One acid stands out on this surface: an aspartate in an exposed strand, with an isoleucine before it and an arginine after it. Much of the ground nearby is greasy, so a binder has to cover oily side chains while still giving the polar groups a partner. The target is an acyl-CoA hydrolase from Halobacteria, of a family that splits the thioester bond of acyl-CoA molecules. The binder is a 74-residue minibinder made of three helices.

Target sequence: MRLIDSYTETSEVVMPDETNNLGRALGGWVLHRMDLGGVVAARRFAQSQVVTASIDRVDFHAPIDLGDIVVLTAYVYDVGETSMQVRVDVTAERPSEGVERDTASSHLTFVAIDDAERVQSVPELTVETAEERRLREAARNGEPAAPTQ

Starting binder sequence: SFDEDPADFLKRMIKFNIKLLKRRSPDKKEEVDKLEKKANDLMKEMDEAVKNGKFDLNKYNDKYSEIAKEMIKV

Here is the predicted structure of the unmutated complex.
């Protein structure tokens, strides 16, 4: 399974019930979105159900505010026998300003499971193109897939 | 739209991974019991931190990640 076949991008708008009284997205909301995006990438790679085994240190680079467009990217950059390492990056954009900000990032570990919730093997990771090698190196170094200025 | 408390999210993840560990390693009871105790003790520490208004997500992510690395090896 190629690295790029797991690459996932999702977008959504931050709604009022997802913010505190200052109009700032709750940390639990961000964490849940990162997990969901990671699940999508891991399921595409494993071709099976998956479970979140761990979430590494979450880096919160900037706040996310009410009305922001939140873009989340995720991809599998490394594998074990039954496990997958996923890089997740979250950016936020204010539509009126057109400015994107890196807001959160993490590395998540997923485990593949069958329909009986038994652990199973994942496909081998193949990294074939220069872009795939760049993405794997960025993830391993804790860098975003698409650096912003 | 769903908004789960970060401590509750992390505990749910820990509990499910203990369940999976027990299912895949029924013949390694001593190792599994040690890891379950570590995870339960961590969740108790998390509960106390929440009660005192001192919960720090990355502190507990770091602590659990060390347990998760051991679980993967079992």

No measured affinities stand behind what follows: the structures and the binding outcomes alike are computed predictions.

The aspartate is D56 of the target, and in the starting model S65 of the binder hydrogen-bonds to it. Two binder helices do the work. Helix 1 lays F2, P6, F9, M13, F16 and L20 along the target, from H32 and L31 on a helix to V51 and E117 on the strand side, where R23 forms a salt bridge with E117. Helix 3 brings L57, N58, N61, Y64 and S65 to the strand running from A53 to V58. The starting binder is the first working design, and each trial changes the working design of that moment.

### Design 1: F16S + N58Y + D62Y + S65T

F16, on helix 1, packs on V51 of the target. The other three positions are on helix 3: N58 packs on R57 and V58 and hydrogen-bonds to the backbone of V58, D62 only grazes R57, and S65 holds D56. Can two new tyrosines and a threonine make up for a smaller residue at 16?

Result: The design is disfavored by the calculation, and the starting binder remains the working design. S16 hardly reaches V51. Y58 now packs on G27, L31, V58 and F60 and bonds to the backbone of G27, while Y62 finds no lasting partner. T65 bonds to the backbone of I55 instead of to D56. A likely factor is the loss of greasy bulk over V51, though the four mutations can't be separated.

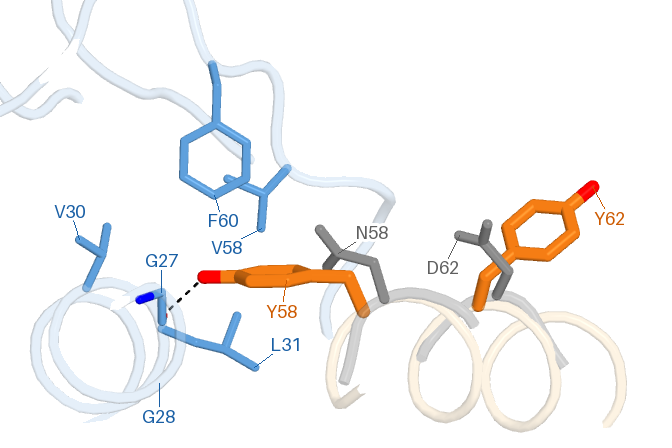
N58Y and D62Y in the new pose with the old binder laid over it, old side chains gray and new ones orange, near target residues G27, L31, V58 and F60 in blue. In every panel, a dashed line is a polar contact in that particular model; a bond that most other predictions lack is treated as absent in the text.

### Design 2: E4A

E4 sits near the start of helix 1, at the rim of the interface, with only a glancing contact to G28 of the target. What happens when its charge is removed and a small methyl group is left?

Result: Predicted binding is unchanged, and the mutation is not carried forward. A4 packs on L26, a modest greasy contact in place of a weak one. The likely reading is that neither side chain does much at this edge.

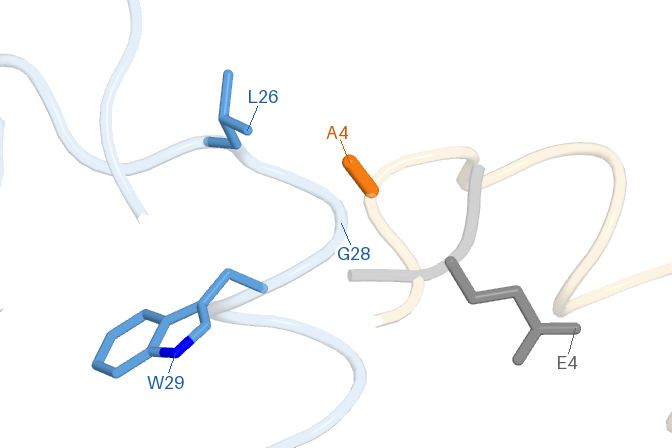
E4A beside target residues L26, G28 and W29.

### Design 3: M13L

M13 lies midway along helix 1 and packs on T52, S54 and I55 of the target. Leucine is also greasy, but branched and less flexible. Does the shape of the side chain matter here?

Result: The design is more likely to bind, by the model, and M13L enters the working design. L13 touches the same three residues as before. Around it, L57 shifts from L31 and F60 to V58, and P6 loses its packing on G28. The contacts don't explain the gain; a stiffer side chain that suits the same pocket is one possible reason.

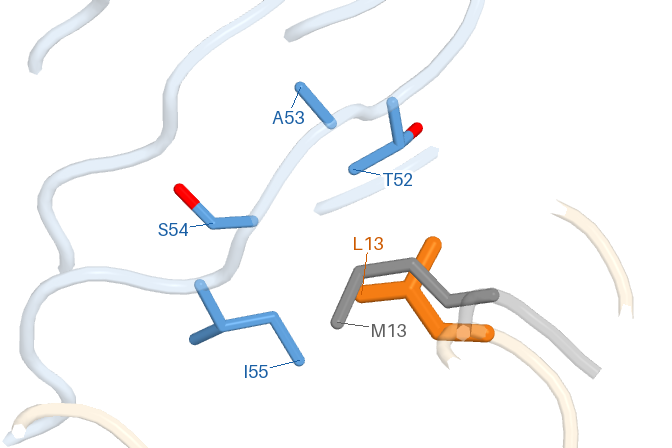
M13L over target residues T52, S54 and I55.

### Design 4: P6L + F9Y

Both positions are on helix 1. P6 has only loose contact with G27, G28 and L31 of the target, while F9 packs on L31, H32, D35 and I55. Leucine offers a longer greasy side chain, and tyrosine adds a hydroxyl to the ring. How does the pair fare?

Result: The pair is predicted to boost binding, and both mutations join the working design. L6 now packs on G27, L31 and F60. Y9 keeps all of the old ring contacts and adds a hydrogen bond to D35. The likely reason is more greasy cover plus a partner for an acid, but the two mutations were made together and their shares are unknown.

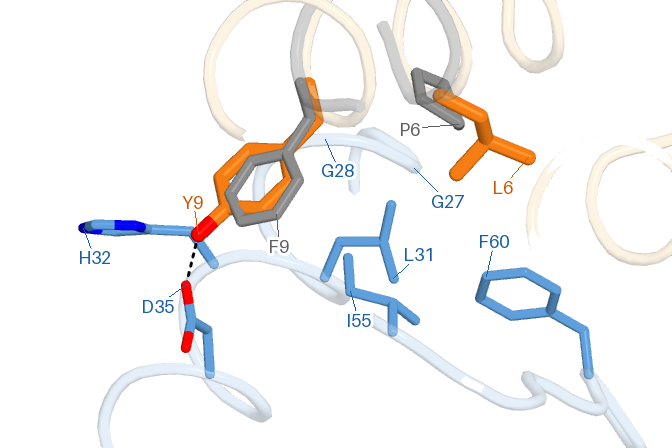
P6L and F9Y against target residues G27, L31, H32, D35 and F60.

### Design 5: L20I + S65Y

L20, toward the end of helix 1, packs on V51 and E117 of the target. S65, on helix 3, hydrogen-bonds to D56. One mutation moves a branch on a greasy side chain; the other swaps a small hydroxyl for a large ring. Is there room for both?

Result: By the model, this design is less likely to bind, so the working design stands. I20 keeps both of its contacts. Y65 loses the hydrogen bond and only brushes S54, D56 and T109, and F16 no longer packs on V51. The lost partner for D56 is a plausible cause, although the effect of L20I is not isolated.

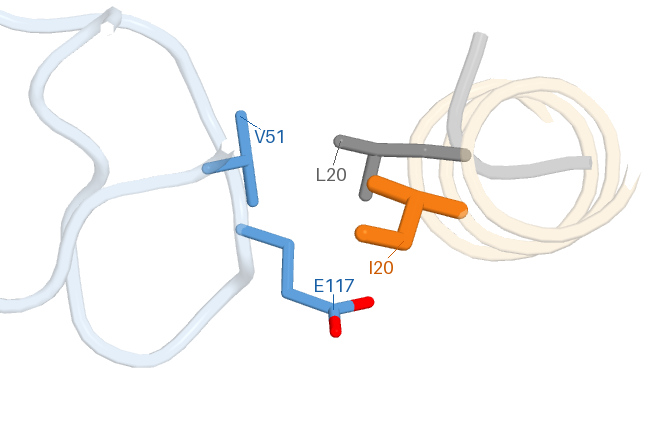
L20I beside target residues V51 and E117.

### Design 6: N52K

N52 is on helix 2, which faces away from the target, and it has no lasting contact there. Does a positive charge at this distance change anything?

Result: The calculation sees no difference, and N52 stays. K52 makes no lasting contact either, which fits a position too remote to matter much.

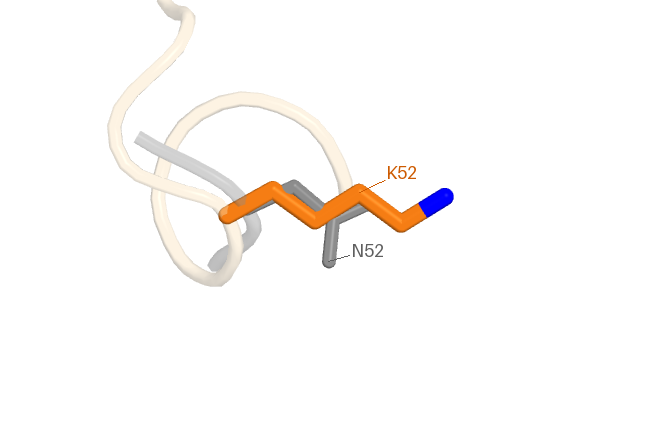
N52K on helix 2, with no target residue close enough to be drawn.

### Design 7: K15R + K19A + M46I + N61L

Three of these positions, K15 and K19 on helix 1 and M46 on helix 2, have no lasting contact with the target. The fourth, N61 on helix 3, packs on I55. What does a greasy residue at 61 do, with three quieter mutations alongside?

Result: Predicted binding is improved, and all four mutations are carried forward. L61 now packs on I55, D56, R57 and V58, while the other three still touch nothing steadily. The broader greasy contact at 61 is the likeliest source of the gain, but the other mutations could contribute through the binder's own fold.

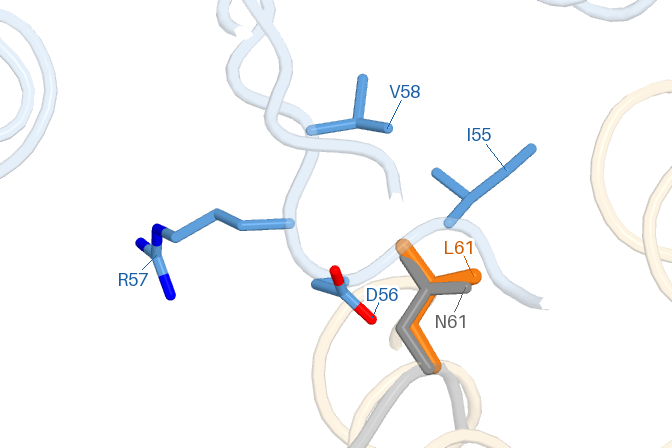
N61L over target residues I55, D56, R57 and V58.

### Design 8: F2W + A68G

F2, at the start of helix 1, packs on L26, G27 and F60 of the target. A68, late in helix 3, lies loosely against A53 and S54. Does a larger ring at one end pair well with the smallest residue at the other?

Result: The design is strongly disfavored by the calculation, and the working design is kept. W2 packs on the same three residues, and G68 just grazes A53. Farther along, Y9 loses its hydrogen bond to H32 and its packing on I55. Glycine tends to loosen helices, which may contribute, but the contacts don't settle which mutation is to blame.

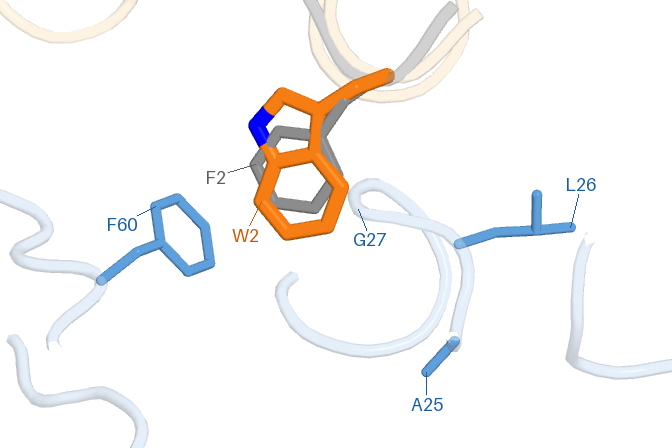
F2W near target residues L26, G27 and F60.

### Design 9: F16W + R23I + L57Y + Y64R

In the working design F16 packs on V51, R23 forms a salt bridge with E117, L57 packs on V58, and Y64 packs on S54 and hydrogen-bonds to the backbone of A53. All four change at once, two on each binding helix. Can the interface absorb that?

Result: Predicted binding is greatly reduced, and none of the four is kept. The model no longer settles on one placement for the binder, so there are no new contacts to read. Losing the charge partner of E117 probably hurts, but nothing here separates the four.

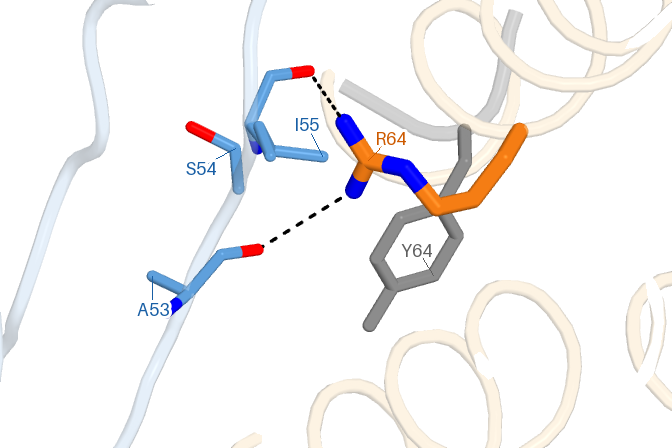
Y64R near target residues A53, S54 and I55.

### Design 10: N17S + L20I

N17, on helix 1, hydrogen-bonds to the backbone of T52 of the target. L20, one turn further on, packs on V51 and E117. Serine is polar like asparagine, but shorter. Does it still reach?

Result: The pair is predicted to diminish binding by a wide margin, and the working design is unchanged. S17 makes no lasting contact, and I20 keeps V51 but not E117. Y9 also loses its bond to H32. The shorter side chain at 17 likely leaves the strand without a partner, though L20I may share the blame.

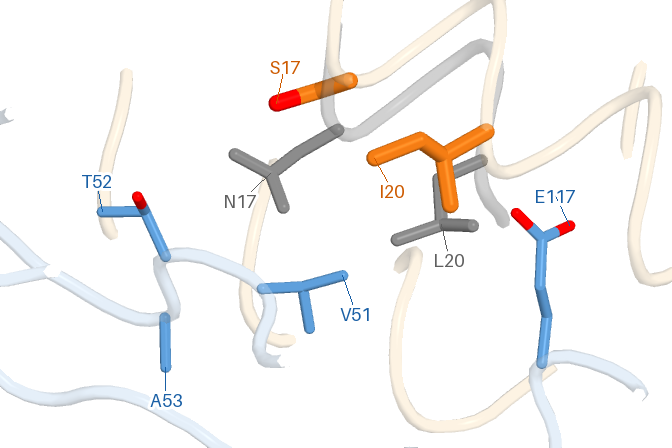
N17S and L20I near target residues V51, T52 and E117.

### Design 11: R23N

R23, near the end of helix 1, forms a salt bridge with E117 of the target. Asparagine is polar but neutral and shorter. With nothing else changed, how much does that charge count?

Result: The single mutation is disfavored by the calculation, and R23 stays. N23 has no lasting contact with the target. The straightforward inference is that E117 loses its opposite charge and gets nothing in return.

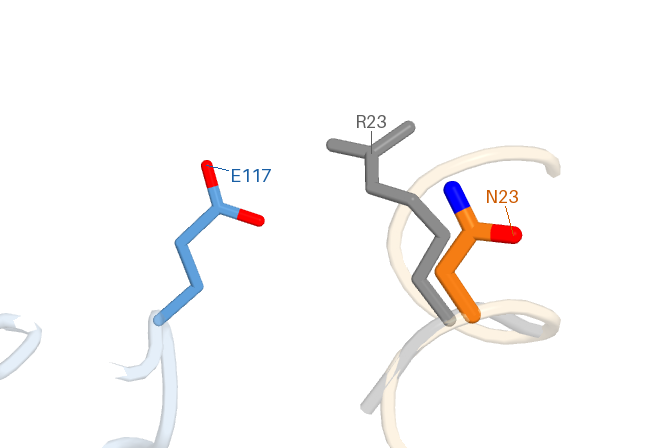
R23N facing target residue E117.

### Design 12: N17H + L20W + L61F + A68Y

N17 bonds to the backbone of T52, L20 packs on V51 and E117, L61 packs on I55, D56, R57 and V58, and A68 sits lightly by A53 and S54. Each is exchanged for a residue with a ring. Does more aromatic surface help?

Result: This design is far less likely to bind, by the model, and the working design holds. H17 keeps the bond to T52 and adds A53, W20 moves to E117 and V119, and Y68 packs on A53. F61, however, keeps only I55, and Y64 loses its bond to the backbone of A53. Crowding by large rings is a reasonable guess, with no single culprit.

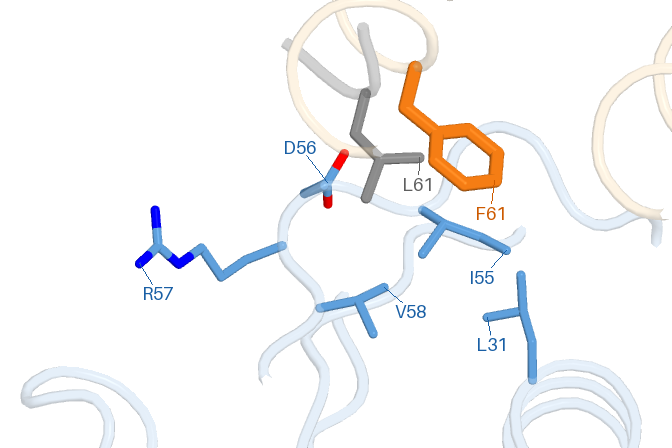
L61F near target residues I55, D56, R57 and V58.

### Design 13: L13I + R23M

L13 packs on T52, S54 and I55 of the target, and R23 holds E117. Isoleucine has the same number of carbons as leucine but branches closer to the backbone; methionine is long but uncharged. Are these near substitutes good enough?

Result: Predicted binding falls sharply, and neither mutation is adopted. I13 packs only on T52, M23 hardly touches E117, and Y9 loses its bond to H32. The missing charge at 23 probably contributes, as may the narrower contact at 13.

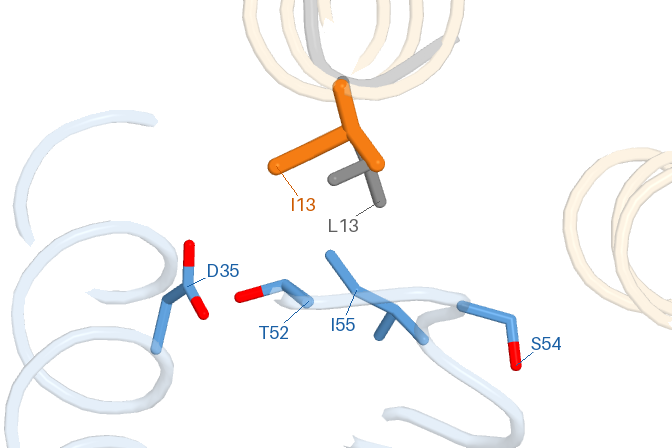
L13I near target residues T52, S54 and I55.

### Design 14: L61V + S65A

Both positions are on helix 3. L61 spreads over I55, D56, R57 and V58 of the target, and S65 hydrogen-bonds to D56. Valine and alanine are smaller versions of each. Can the helix do with less?

Result: The calculation disfavors the pair, so L61 and S65 remain. V61 reaches only I55 and D56, and A65 has just loose contacts, with no hydrogen bond. Less greasy reach and an unpartnered acid both fit the loss, but they can't be told apart.

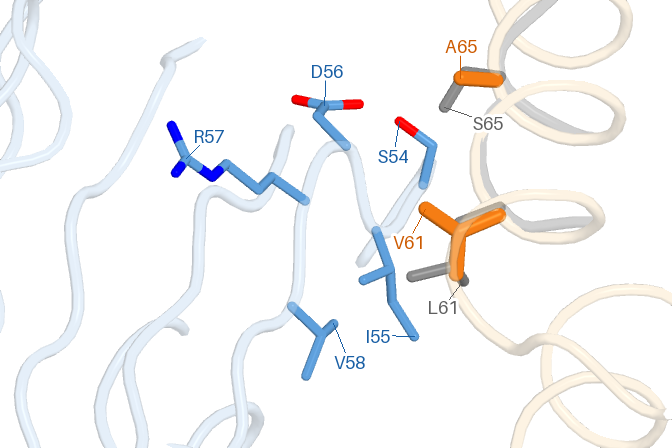
L61V and S65A near target residues S54, I55, D56, R57 and V58.

### Design 15: L6V + L20D + L57V + N58L

L6 packs on G27, L31 and F60, L20 on V51 and E117, and L57 on V58. N58 packs on R57 and bonds to the backbone of V58. The set trims two leucines, puts an acid at 20 and makes 58 greasy. What is left of the interface?

Result: Binding is predicted to drop heavily, and the working design stays as it was. The model gives no dependable placement, so the new contacts can't be described. An acid at 20, close to the target's own E117, is a likely source of repulsion, but only one of four possible causes.

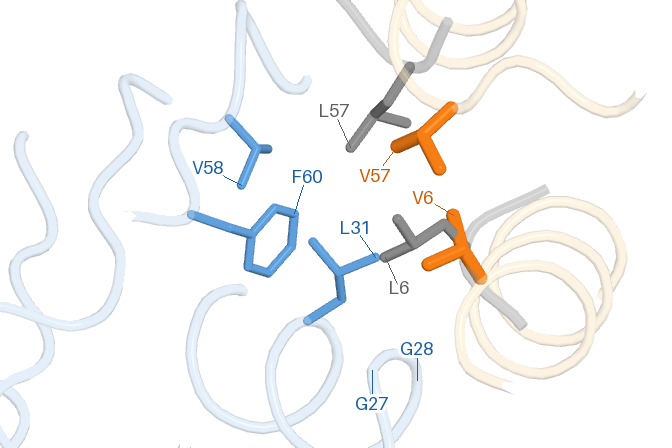
L6V and L57V near target residues G27, L31, V58 and F60.

### Design 16: L61E

L61 packs on I55, D56, R57 and V58 of the target. Glutamate brings a negative charge to a spot with both an acid and an arginine nearby. Which neighbor wins?

Result: The mutation is strongly disfavored by the calculation, and L61 is kept. E61 packs only on I55 and forms no salt bridge with R57, and Y9 loses its bond to H32. A charge set against greasy I55 and close to D56 is the likely problem.

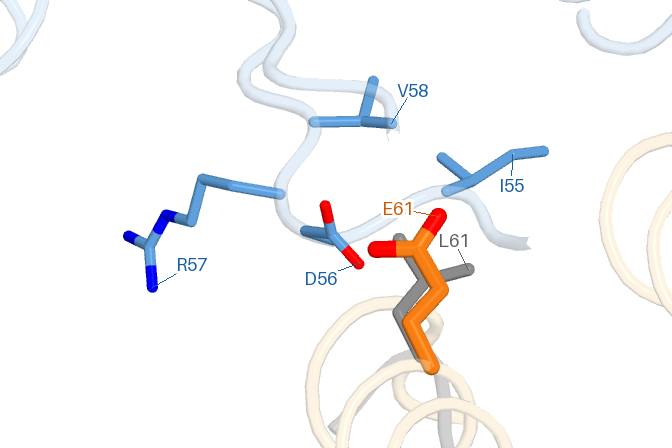
L61E near target residues I55, D56, R57 and V58.

### Design 17: L13H + R23T

L13 covers T52, S54 and I55, and R23 pairs with E117 of the target. Histidine is a polar ring, and threonine is short and neutral. Does polarity suit the middle of helix 1?

Result: By the model, the design is less likely to bind, and it is set aside. H13 still packs on T52 and I55 but not S54, T23 only skims E117, and Y64 loses its bond to the backbone of A53. The lost charge pair is again a likely contributor, with H13 unresolved.

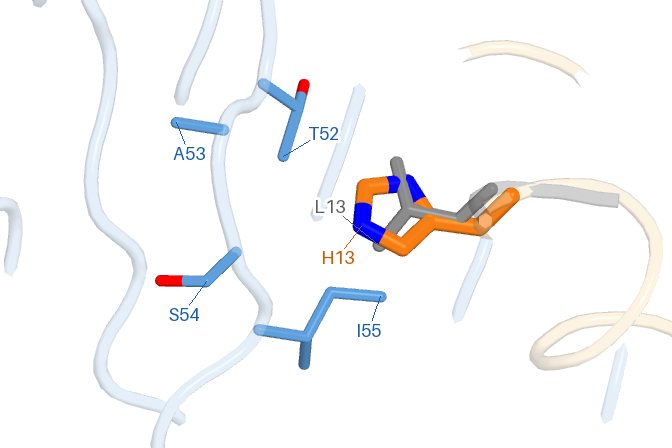
L13H near target residues T52, S54 and I55.

### Design 18: L57M

L57, at the start of the helix 3 contact surface, packs on V58 of the target. Methionine is greasy too, but straighter and more flexible. Is leucine's shape needed here?

Result: Predicted binding stays level, and L57 is retained. M57 has only light contact with L31 and V58. Both side chains are greasy and similar in size, which may be all this position asks.

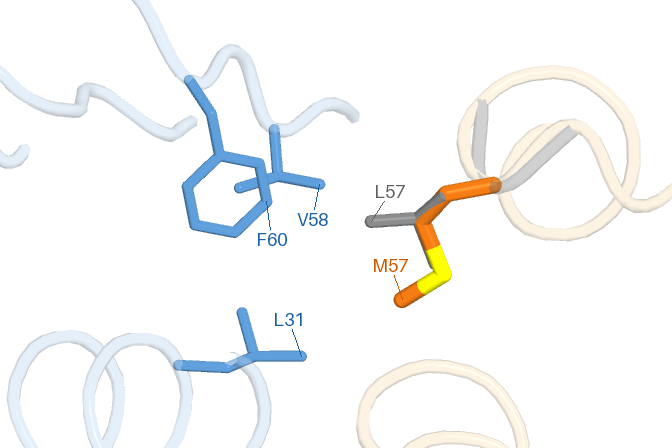
L57M near target residues L31, V58 and F60.

### Design 19: L61M + Y64N

L61 packs on I55, D56, R57 and V58, while Y64 packs on S54 and hydrogen-bonds to the backbone of A53. Methionine stays greasy at 61; asparagine is polar but has no ring. Can the helix keep its hold on the strand?

Result: The pair is predicted to weaken binding severely, and it is not carried forward. M61 packs on L31, I55 and V58. N64 loses the hydrogen bond and barely meets A53 and S54, although N17 and A68 gain contacts with A53. The missing ring at 64 is a likely factor, but M61 may matter too.

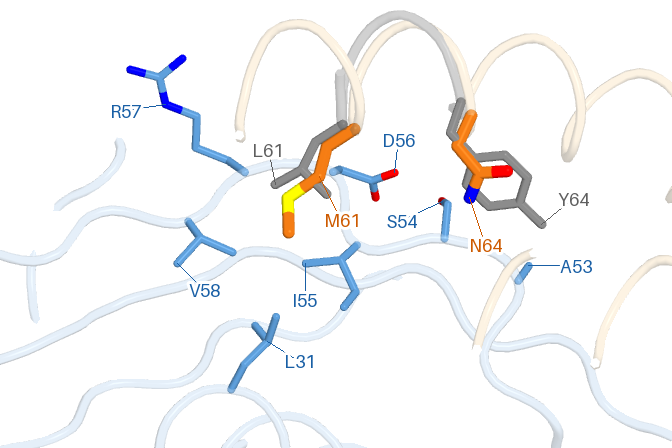
L61M and Y64N near target residues L31, A53, S54, I55 and V58.

### The final design

The best design overall is the working design that emerged from design 7, carrying P6L, F9Y, M13L, K15R, K19A, M46I and N61L. By the model it is far more likely to bind than the starting binder.

Final binder sequence: SFDEDLADYLKRLIRFNIALLKRRSPDKKEEVDKLEKKANDLMKEIDEAVKNGKFDLNKYLDKYSEIAKEMIKV

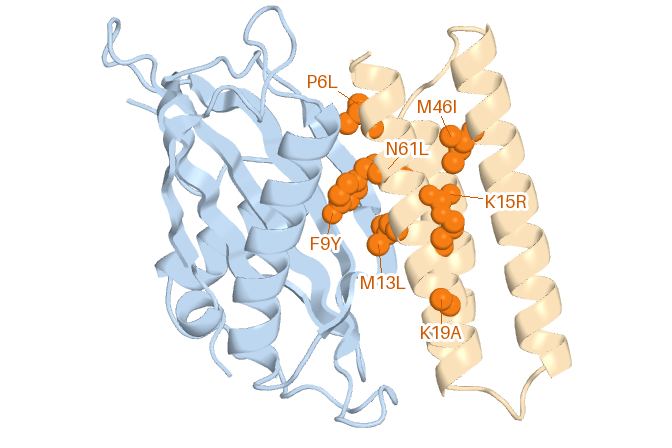
The whole final complex, target in pale blue and binder in pale orange, with the side chains that differ from the start as orange spheres.

### What this target wants from a binder

The predictions favor a greasy stripe along helix 1. Leucine at 13 has the clearest support, since M13L was tested alone. Leucine at 6 and tyrosine at 9 arrived together: one covers G27, L31 and F60, while the other packs beside H32 and D35 and can hydrogen-bond to them. F2, F16 and L20 complete the stripe. Every replacement tried at those three lowered predicted binding, but always in company, so their individual weight is uncertain.

At the far end of helix 1, E117 wants a positive charge. R23N alone is unfavorable, and every other design that removes R23 also loses ground.

On helix 3, position 61 wants a greasy side chain that spans I55 to V58. Glutamate alone is strongly disfavored there, and valine, phenylalanine and methionine all sit in losing combinations. Position 57 tolerates methionine.

The strand also favors polar partners: N17 for the backbone of T52, N58 for that of V58, Y64 for that of A53, and S65 for D56. Designs that disturb them tend to lose, though never through a mutation tested by itself.

What to avoid, by these predictions, is an acid near D56 or E117, a neutral residue at 23, and several large changes to the contact surface at once. Positions 4 and 52 appear to have little influence.